Mutating an antibody against a DUF4258 domain-containing protein

The target was a DUF4258 domain-containing protein, possibly just one domain of it.

Target sequence: MVIMSIILKITKHADDKRRLEGISINQIKTAIKRGSIIKQTDGYLAHYSYIKVAYKKIGKGVYKIKTVFVD

The binder was an antibody Fv, which began as: VH: QVQLVESGGGVVKPGGSLRVSCVVSGFTVSENVMHWVRQAPGKGLEWVSSIAPGDGNTNYAESVKGRFTISRDNAKNSLYLQMNSLRAEDTAVYYCARLGVYGGTYNLLDPWGQGTLVTVSS VL: QAVVTQPPSVSGAPGQRVIISCTGSGSEYRSDAKVHWYQQLPGTAPKLLIYGNNKRPSGVPDRFSGSKSGTSASLAITGLQAEDEADYYCQSRLIAMRLVFGGGTKLTVL

Modelled complex:
């Protein structure tokens, strides 16, 4: 199944971190759609498999990716 | 019940090739980070390779880069390690293992298979 | 480049306490990464013993404990028993799902 209808606005920091860890854009989309979501003061934390994605919803189907990390 | 079973070990001459396999039941290989770890006889554990779920990353220890290839077959729920240009120092028991999760903590290995012995000898 | 150092061997009498150290160094070693410990009984695969520096999975007795400060971690075994005789490995992660193991420590129960 293709994860469509989600638009990511990825910060340079998040893009650098995801590339360093070998995390694909599709993995980030999957974490937002299917992951365990924790509400934070300024956005959300999605947790799926081994990755965590900190993001904000900035429009319908549009997400700003603040950071991506692996614990 | 979760089970990881390695196979395909054996004796091979230096410069030869061998593929070891890990058949998995109880979880889906394609949804997990999977690892190969080896242990030379009487020696310690050495990480060899990993493969991330989906279209994620593969990684290799420097000692095996360019010679070994990790892969999986989702239909057979199996993990593979293709070993080419084998050397005497590649002699080891090869374990497959899953990236485990305990209380939200990752980057640990649980469970492990029982291992398969690869002997590189002239 | 990362190196994780453990003493090659430690020993103790039944009932005593032993400590196994685990020290990371090198440019790729992450002092903020969690350390995990494995027990390997003779002829068997390694088994997870301590995770996340200091936590025990179900079934591991509380006489096994872990700690970490900076690049140094320790496994402590109190009330030492004959069945604790095994090899012990610490493990941490590097970037991109690469892992690094300590050299291992052989525990002898006297």
């Amino acid at each position: 199944m293709v994860i469509m209808s989600i638009i990511l606005k990825i910060t340079k920091h998040a893009d650098d971190k995801r590339r360093l860890e070998g995390i694909s854009i599709n993995q980030i989309k999957t974490a937002i759609k299917r992951g365990s979501i924790i509400k934070q003061t300024d956005g959300y934390l999605a947790h799926y498999s081994y990755i965590k994605v900190a993001y904000k919803k900035i429009g319908k189907g549009v997400y700003k990716i603040k950071t991506v990390f692996v614990d | 019940q979760v089970q990881l079973v390695e196979s395909g070990g054996g004796v091979v001459k230096p410069g030869g090739s061998l593929r070891v396999s890990c058949v998995v039941s109880g979880f889906t290989v394609s949804e997990n980070v999977m690892h190969w770890v080896r242990q030379a006889p009487g020696k310690g554990l050495e990480w060899v390779s990993s493969i991330a779920p989906g279209d994620g990353n593969t990684n290799y220890a420097e000692s095996v880069k360019g010679r070994f290839t990790i892969s999986r077959d989702n239909a057979k729920n199996s993990l593979y390690l293709q070993m080419n240009s084998l050397r005497a120092e590649d002699t080891a028991v090869y374990y497959c293992a899953r990236l485990g999760v305990y209380g939200g903590t990752y980057n640990l290995l649980d469970p492990w298979g029982q291992g398969t012995l690869v002997t590189v000898s002239s | 480049q990362a190196v994780v150092t453990q003493p090659p061997s430690v020993s103790g009498a039944p009932g005593q306490r032993v400590i196994i150290s685990c020290t990371g160094s090198g440019s790729e070693y992450r002092s903020d990464a969690k350390v995990h410990w494995y027990q390997q009984l003779p002829g068997t695969a390694p088994k997870l013993l301590i995770y996340g520096n200091n936590k025990r999975p179900s079934g591991v007795p509380d006489r096994f404990s872990g700690s970490k400060s900076g690049t140094s971690a320790s496994l402590a075994i109190t009330g030492l028993q004959a069945e604790d005789e095994a090899d012990y490995y610490c493990q941490s992660r590097l970037i991109a799902m690469r892992l690094v193991f300590g050299g291992g420590t052989k525990l002898t129960v006297l």

H: and L: mark its heavy and light chains, and target residues have no prefix. Numbering is sequential along each chain. All structures and binding outcomes here were computed predictions, not measurements.

The site combined helix residues L20 and E21, strand residues H47 and Y48, and loop residues G22, S24, S49, Y50, V70 and D71. The antibody met it with all three heavy-chain CDR loops and CDR-L3. Each trial mutated the running best, initially the starting design.

1. Binding-wise, the L:I95P variant was predicted to be unchanged. In CDR-L3, proline packed against L20 as isoleucine had, suggesting that either nonpolar side chain could serve. Elsewhere, H:N57 lost its packing against G22. The starting design stayed.

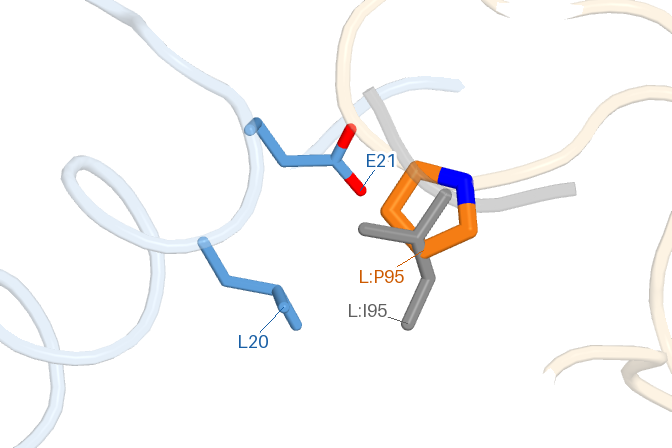
L:I95P beside L20 and E21, with the old side chain gray, the new one orange and target residues blue. Here and below, any dashes link polar atoms that lie close in one sampled model; the discussion ignores those that don't recur across predictions.

2. Binding was evaluated for H:A52P, which helped in the prediction. This CDR-H2 position lay against Y50 before and after, but two hydrogen bonds appeared nearby: from the H:P53 backbone to Q27, and between the backbones of H:N57 and G22. Proline restricts backbone rotation and may have held the loop in a suitable shape. This became the running best.

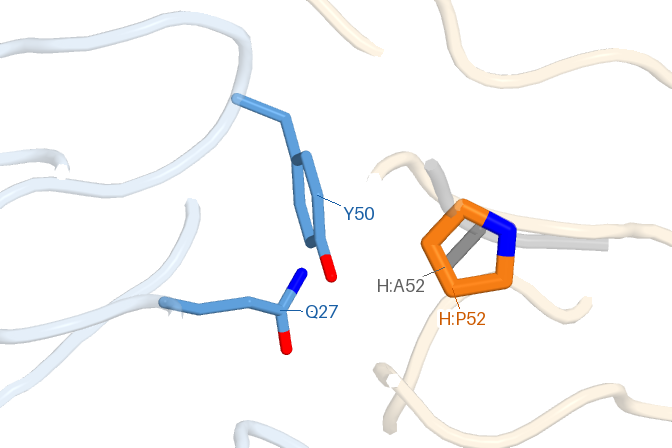
H:A52P with target residues Q27 and Y50.

3. L:I95P, on this new background, was flagged as probably binding more loosely than the running best. Isoleucine now reached both L20 and E21, whereas proline reached only L20. That lost contact may explain the difference from trial 1. Isoleucine was retained.

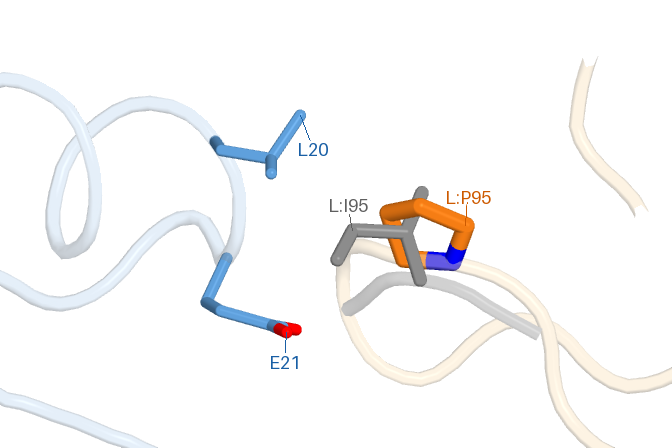
L:I95P with target residues L20 and E21.

4. When H:G104S was introduced, predicted binding stayed about the same. Both residues only grazed D71 from CDR-H3, so the added hydroxyl apparently found no useful partner. Glycine stayed.

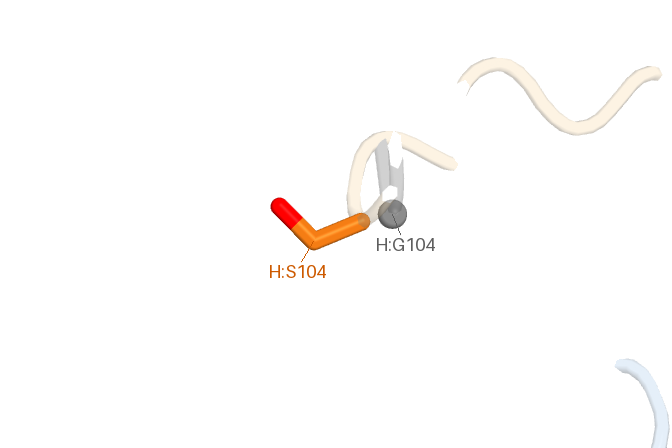
Close-up of H:G104S, with no target residue near enough to draw.

5. With L:I95R in place, the target was predicted to be engaged less well than by the running best. Arginine kept the L20 packing and replaced packing against E21 with a salt bridge. That pairing may not have repaid the cost of ordering and desolvating a long, charged side chain. The mutation was dropped.

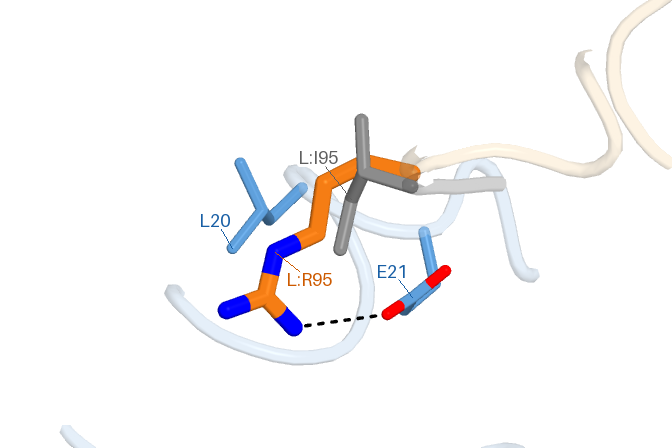
L:I95R alongside target residues L20 and E21.

6. Where H:E31P was made, predicted affinity was preserved. This CDR-H1 glutamate had formed a salt bridge with R34, while proline merely brushed Y48 and S49. The bridge therefore seemed to contribute little, as is common for exposed ion pairs. The running best stood.

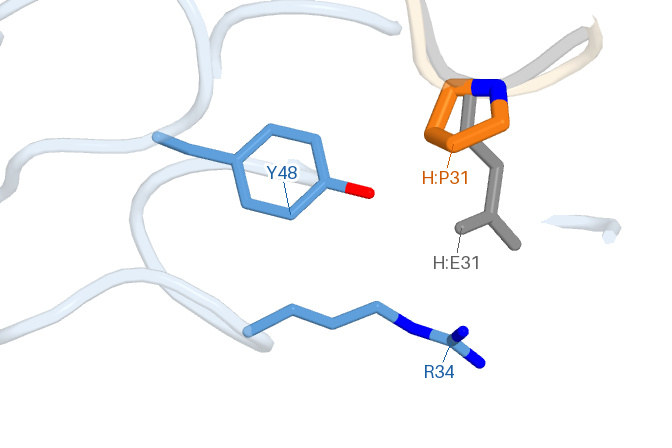
H:E31P with target residues R34 and Y48.

7. Binding-wise, the variant combining H:N57L, H:T105S and L:I95P was predicted to be improved. H:L57 kept asparagine's packing and backbone hydrogen bond with G22, position H:105 had no lasting target contact either way, and L:P95 held L20 but gave up E21. These contacts did not explain the gain, and no single mutation could be credited. All three were carried forward.

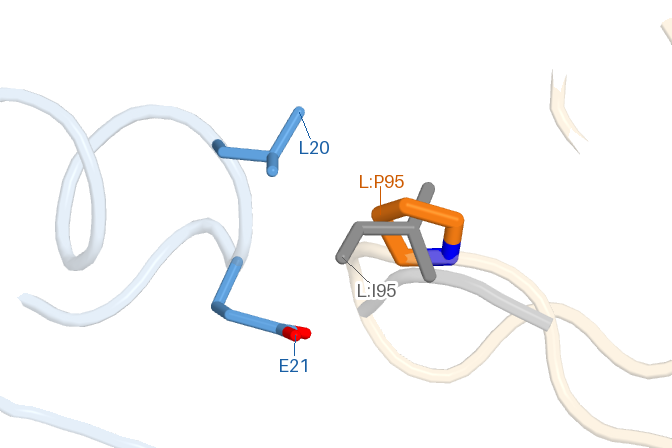
L:I95P, one of the three mutations, with L20 and E21.

8. Binding was evaluated for the reversion H:P52A, which hurt in the prediction. Proline had packed against Y50, but alanine only skimmed Y50 and Q27. Three hydrogen bonds also vanished: H:P53 to Q27, H:D55 to N26 and H:L57 to G22. This supported the inference that proline organized CDR-H2, and it was kept.

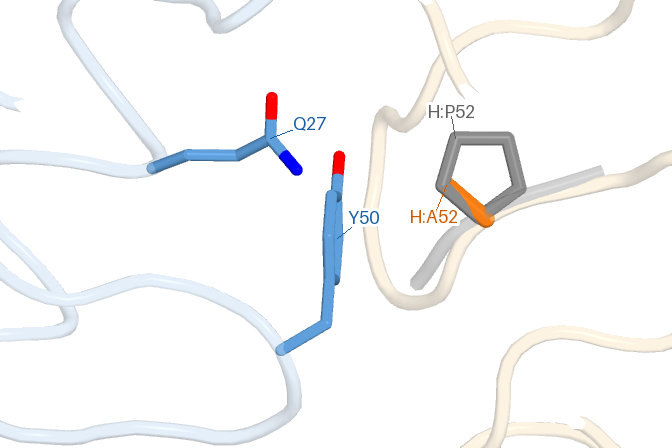
H:P52A with target residues Q27 and Y50.

9. H:Y106F was flagged as probably indistinguishable in binding from the running best. Removing the hydroxyl from this CDR-H3 residue cost a hydrogen bond to H47, but the ring still packed against H47 and also met Y50. The ring seemed to matter more than the hydroxyl. Tyrosine remained.

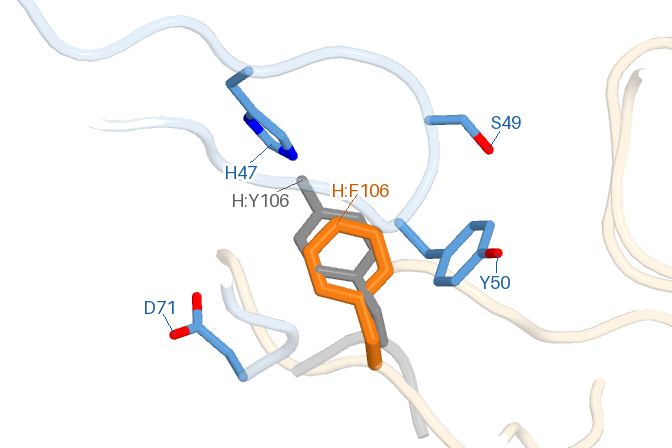
H:Y106F among target residues H47, S49, Y50 and D71.

10. When H:N107S was introduced, predicted binding improved. Asparagine had hydrogen-bonded to the D71 backbone, whereas serine hardly reached D71. However, H:S105 and the H:Y106 backbone each gained a hydrogen bond to that backbone, and L:M97 gained packing against V70. The smaller residue may have let its neighbors settle closer. This became the running best.

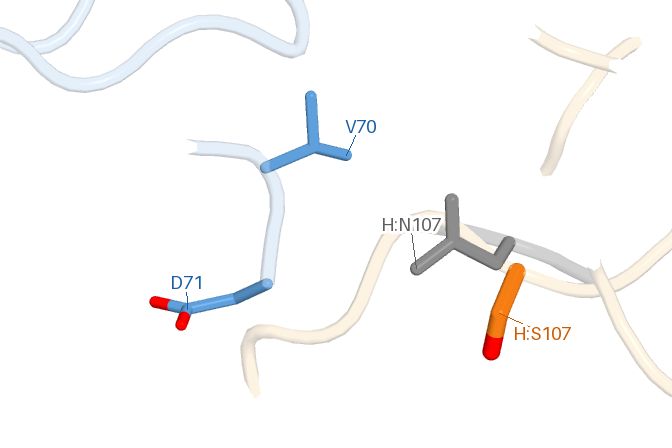
H:N107S with target residues V70 and D71.

11. With L:P95G in place, the target was predicted to be engaged more weakly than by the running best. Packing against L20 dwindled to glancing contact with L20 and E21. L:A96 gained a backbone hydrogen bond with L20, but H:S105 lost its bond to D71. Glycine probably offered too little nonpolar surface and too much flexibility. Proline stayed.

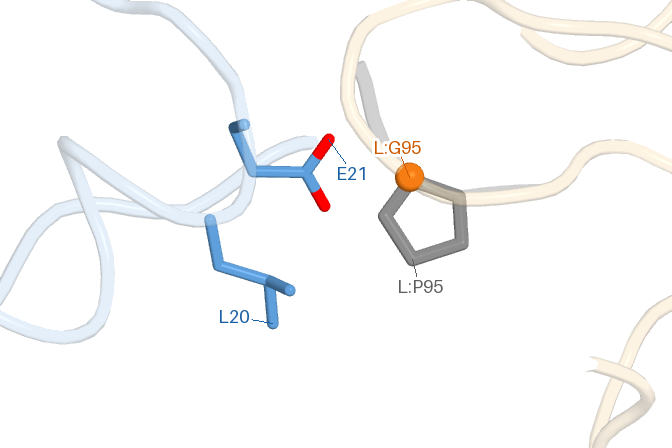
L:P95G beside target residues L20 and E21.

12. Where H:P53K, H:D55E and H:G104Y were made together, predicted affinity fell sharply. H:P53 had packed against Y50 and bonded to Q27, H:D55 had hydrogen-bonded to S24 and N26, and H:G104 had grazed D71. The variant could not be placed reliably on the target, so its contacts were unknown. All three replacements were larger and may have crowded the interface, but none could be blamed alone. They were discarded.

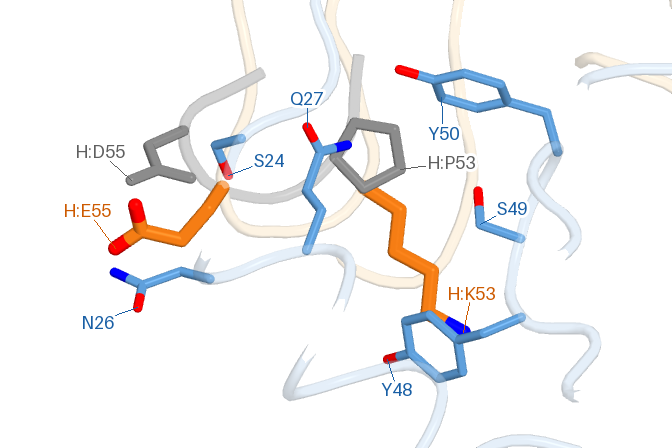
H:D55E and H:P53K with target residues S24, N26, Q27, Y48, S49 and Y50.

13. Binding-wise, the H:E31L variant was predicted to be unchanged. Glutamate was by now hydrogen-bonding to S49 through its backbone, and leucine did the same. As in trial 6, the side chain appeared to matter little. Glutamate was retained.

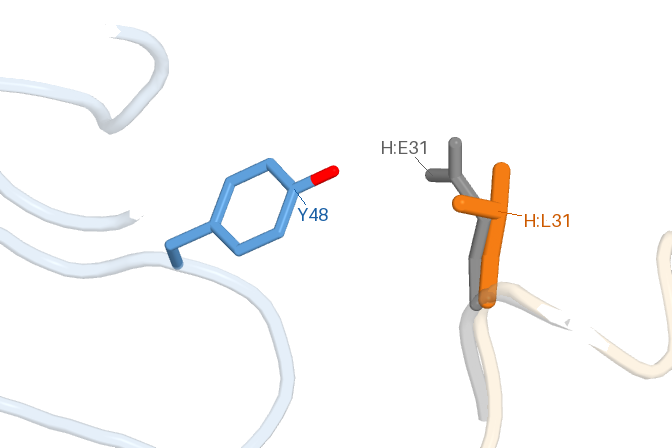
H:E31L near target residue Y48.

14. Binding was evaluated for H:S105Y, L:R93A and L:A96P together, which hurt in the prediction. H:Y105 lost serine's hydrogen bond to D71. L:A93 lost arginine's salt bridge with E21 and packing against V70, and L:M97 also left V70. L:P96 still packed against E21 but lacked alanine's backbone hydrogen bond, perhaps because proline has no amide hydrogen. Any of these losses could have contributed, and the set was dropped.

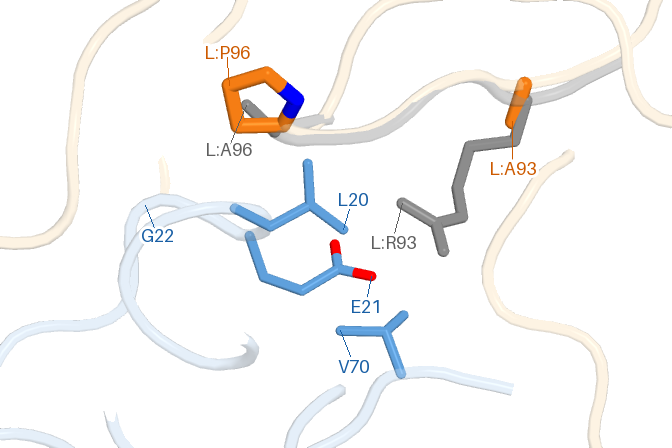
L:A96P and L:R93A with target residues L20, E21, G22 and V70.

15. H:S107Y was flagged as probably binding far more loosely than the running best. Tyrosine traded serine's faint contact with D71 for packing against V70. Meanwhile, the hydrogen bonds from H:E31 to S49 and H:S105 to D71 disappeared, as did H:P53's packing against Y50. Together with trial 10, this suggested that bulk here pushed other contacts apart. Serine stayed.

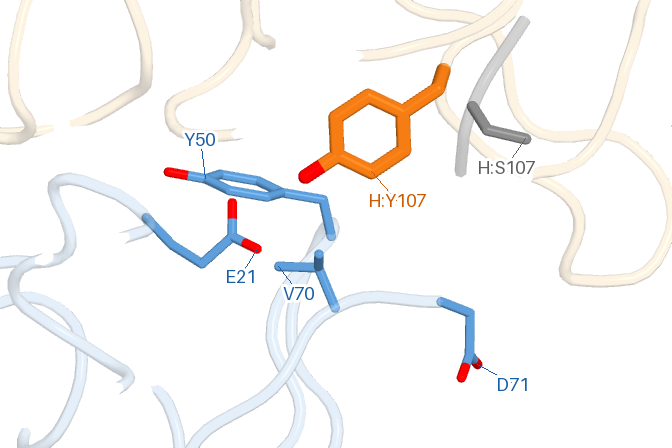
H:S107Y among target residues E21, Y50, V70 and D71.

16. When H:D55Q was introduced, predicted binding weakened. Aspartate had hydrogen-bonded to S24 and N26, while glutamine only brushed these and Q27. A short carboxylate probably met the two polar groups better than a longer, neutral amide could. Aspartate was kept.

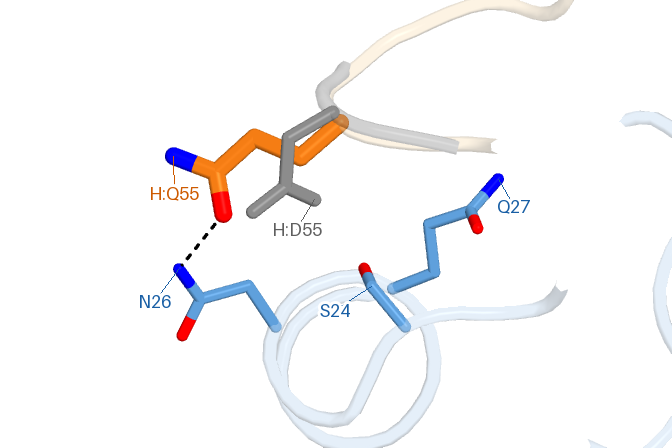
H:D55Q with target residues S24, N26 and Q27.

17. With H:G104I, H:Y106L and L:R93L in place, the target was predicted to be engaged far less well than by the running best. H:I104 only grazed K52 and D71. H:L106 kept the Y50 packing but lost tyrosine's contacts with H47, S49 and D71. L:L93 lost the E21 salt bridge and scarcely reached V70 and D71. The H:E31 and H:S105 hydrogen bonds and the L:M97 packing against V70 also went. Losing the ring and the charge plausibly both mattered, though their effects could not be separated. None was carried forward.

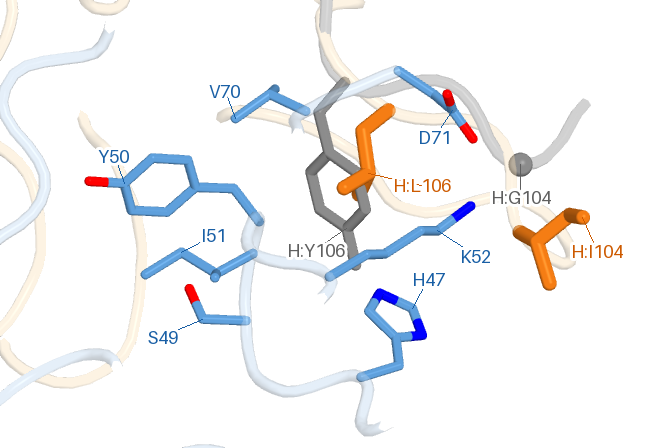
H:Y106L and H:G104I with target residues including H47, S49, Y50, K52 and D71.

The overall best came from trial 10 and carried H:A52P, H:N57L, H:T105S, H:N107S and L:I95P. Its interface was modelled with confidence, and it was predicted to bind far better than the starting design.

Final sequence: VH: QVQLVESGGGVVKPGGSLRVSCVVSGFTVSENVMHWVRQAPGKGLEWVSSIPPGDGLTNYAESVKGRFTISRDNAKNSLYLQMNSLRAEDTAVYYCARLGVYGGSYSLLDPWGQGTLVTVSS VL: QAVVTQPPSVSGAPGQRVIISCTGSGSEYRSDAKVHWYQQLPGTAPKLLIYGNNKRPSGVPDRFSGSKSGTSASLAITGLQAEDEADYYCQSRLPAMRLVFGGGTKLTVL

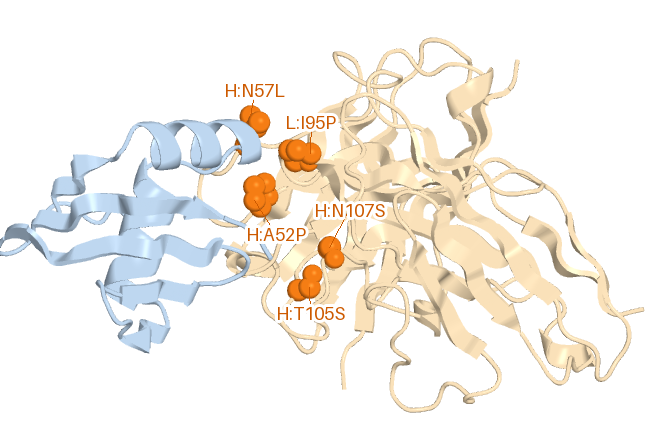
The final complex, with the target pale blue, the binder pale orange and side chains that differ from the start as orange spheres.

The predictions favored a binder that surrounded Y50 with nonpolar residues (H:V33, H:P52, H:P53 and L:M97) and set an aromatic ring at H:106 against H47. They favored proline at H:52, apparently to position CDR-H2 along G22 and Q27, and aspartate at H:55 for S24 and N26. A small serine at H:107 seemed to leave room for H:105 and H:106 to bond with the D71 backbone.

On the light chain, they favored isoleucine or proline at L:95 against L20, depending on the background. L:R93 and L:A96 held E21, although they were only changed in combinations. H:31 tolerated varied side chains. The predictions argued against bulk at H:107, alanine at H:52, glutamine at H:55, and arginine or glycine at L:95, and against accepting one new contact at the cost of several neighboring ones.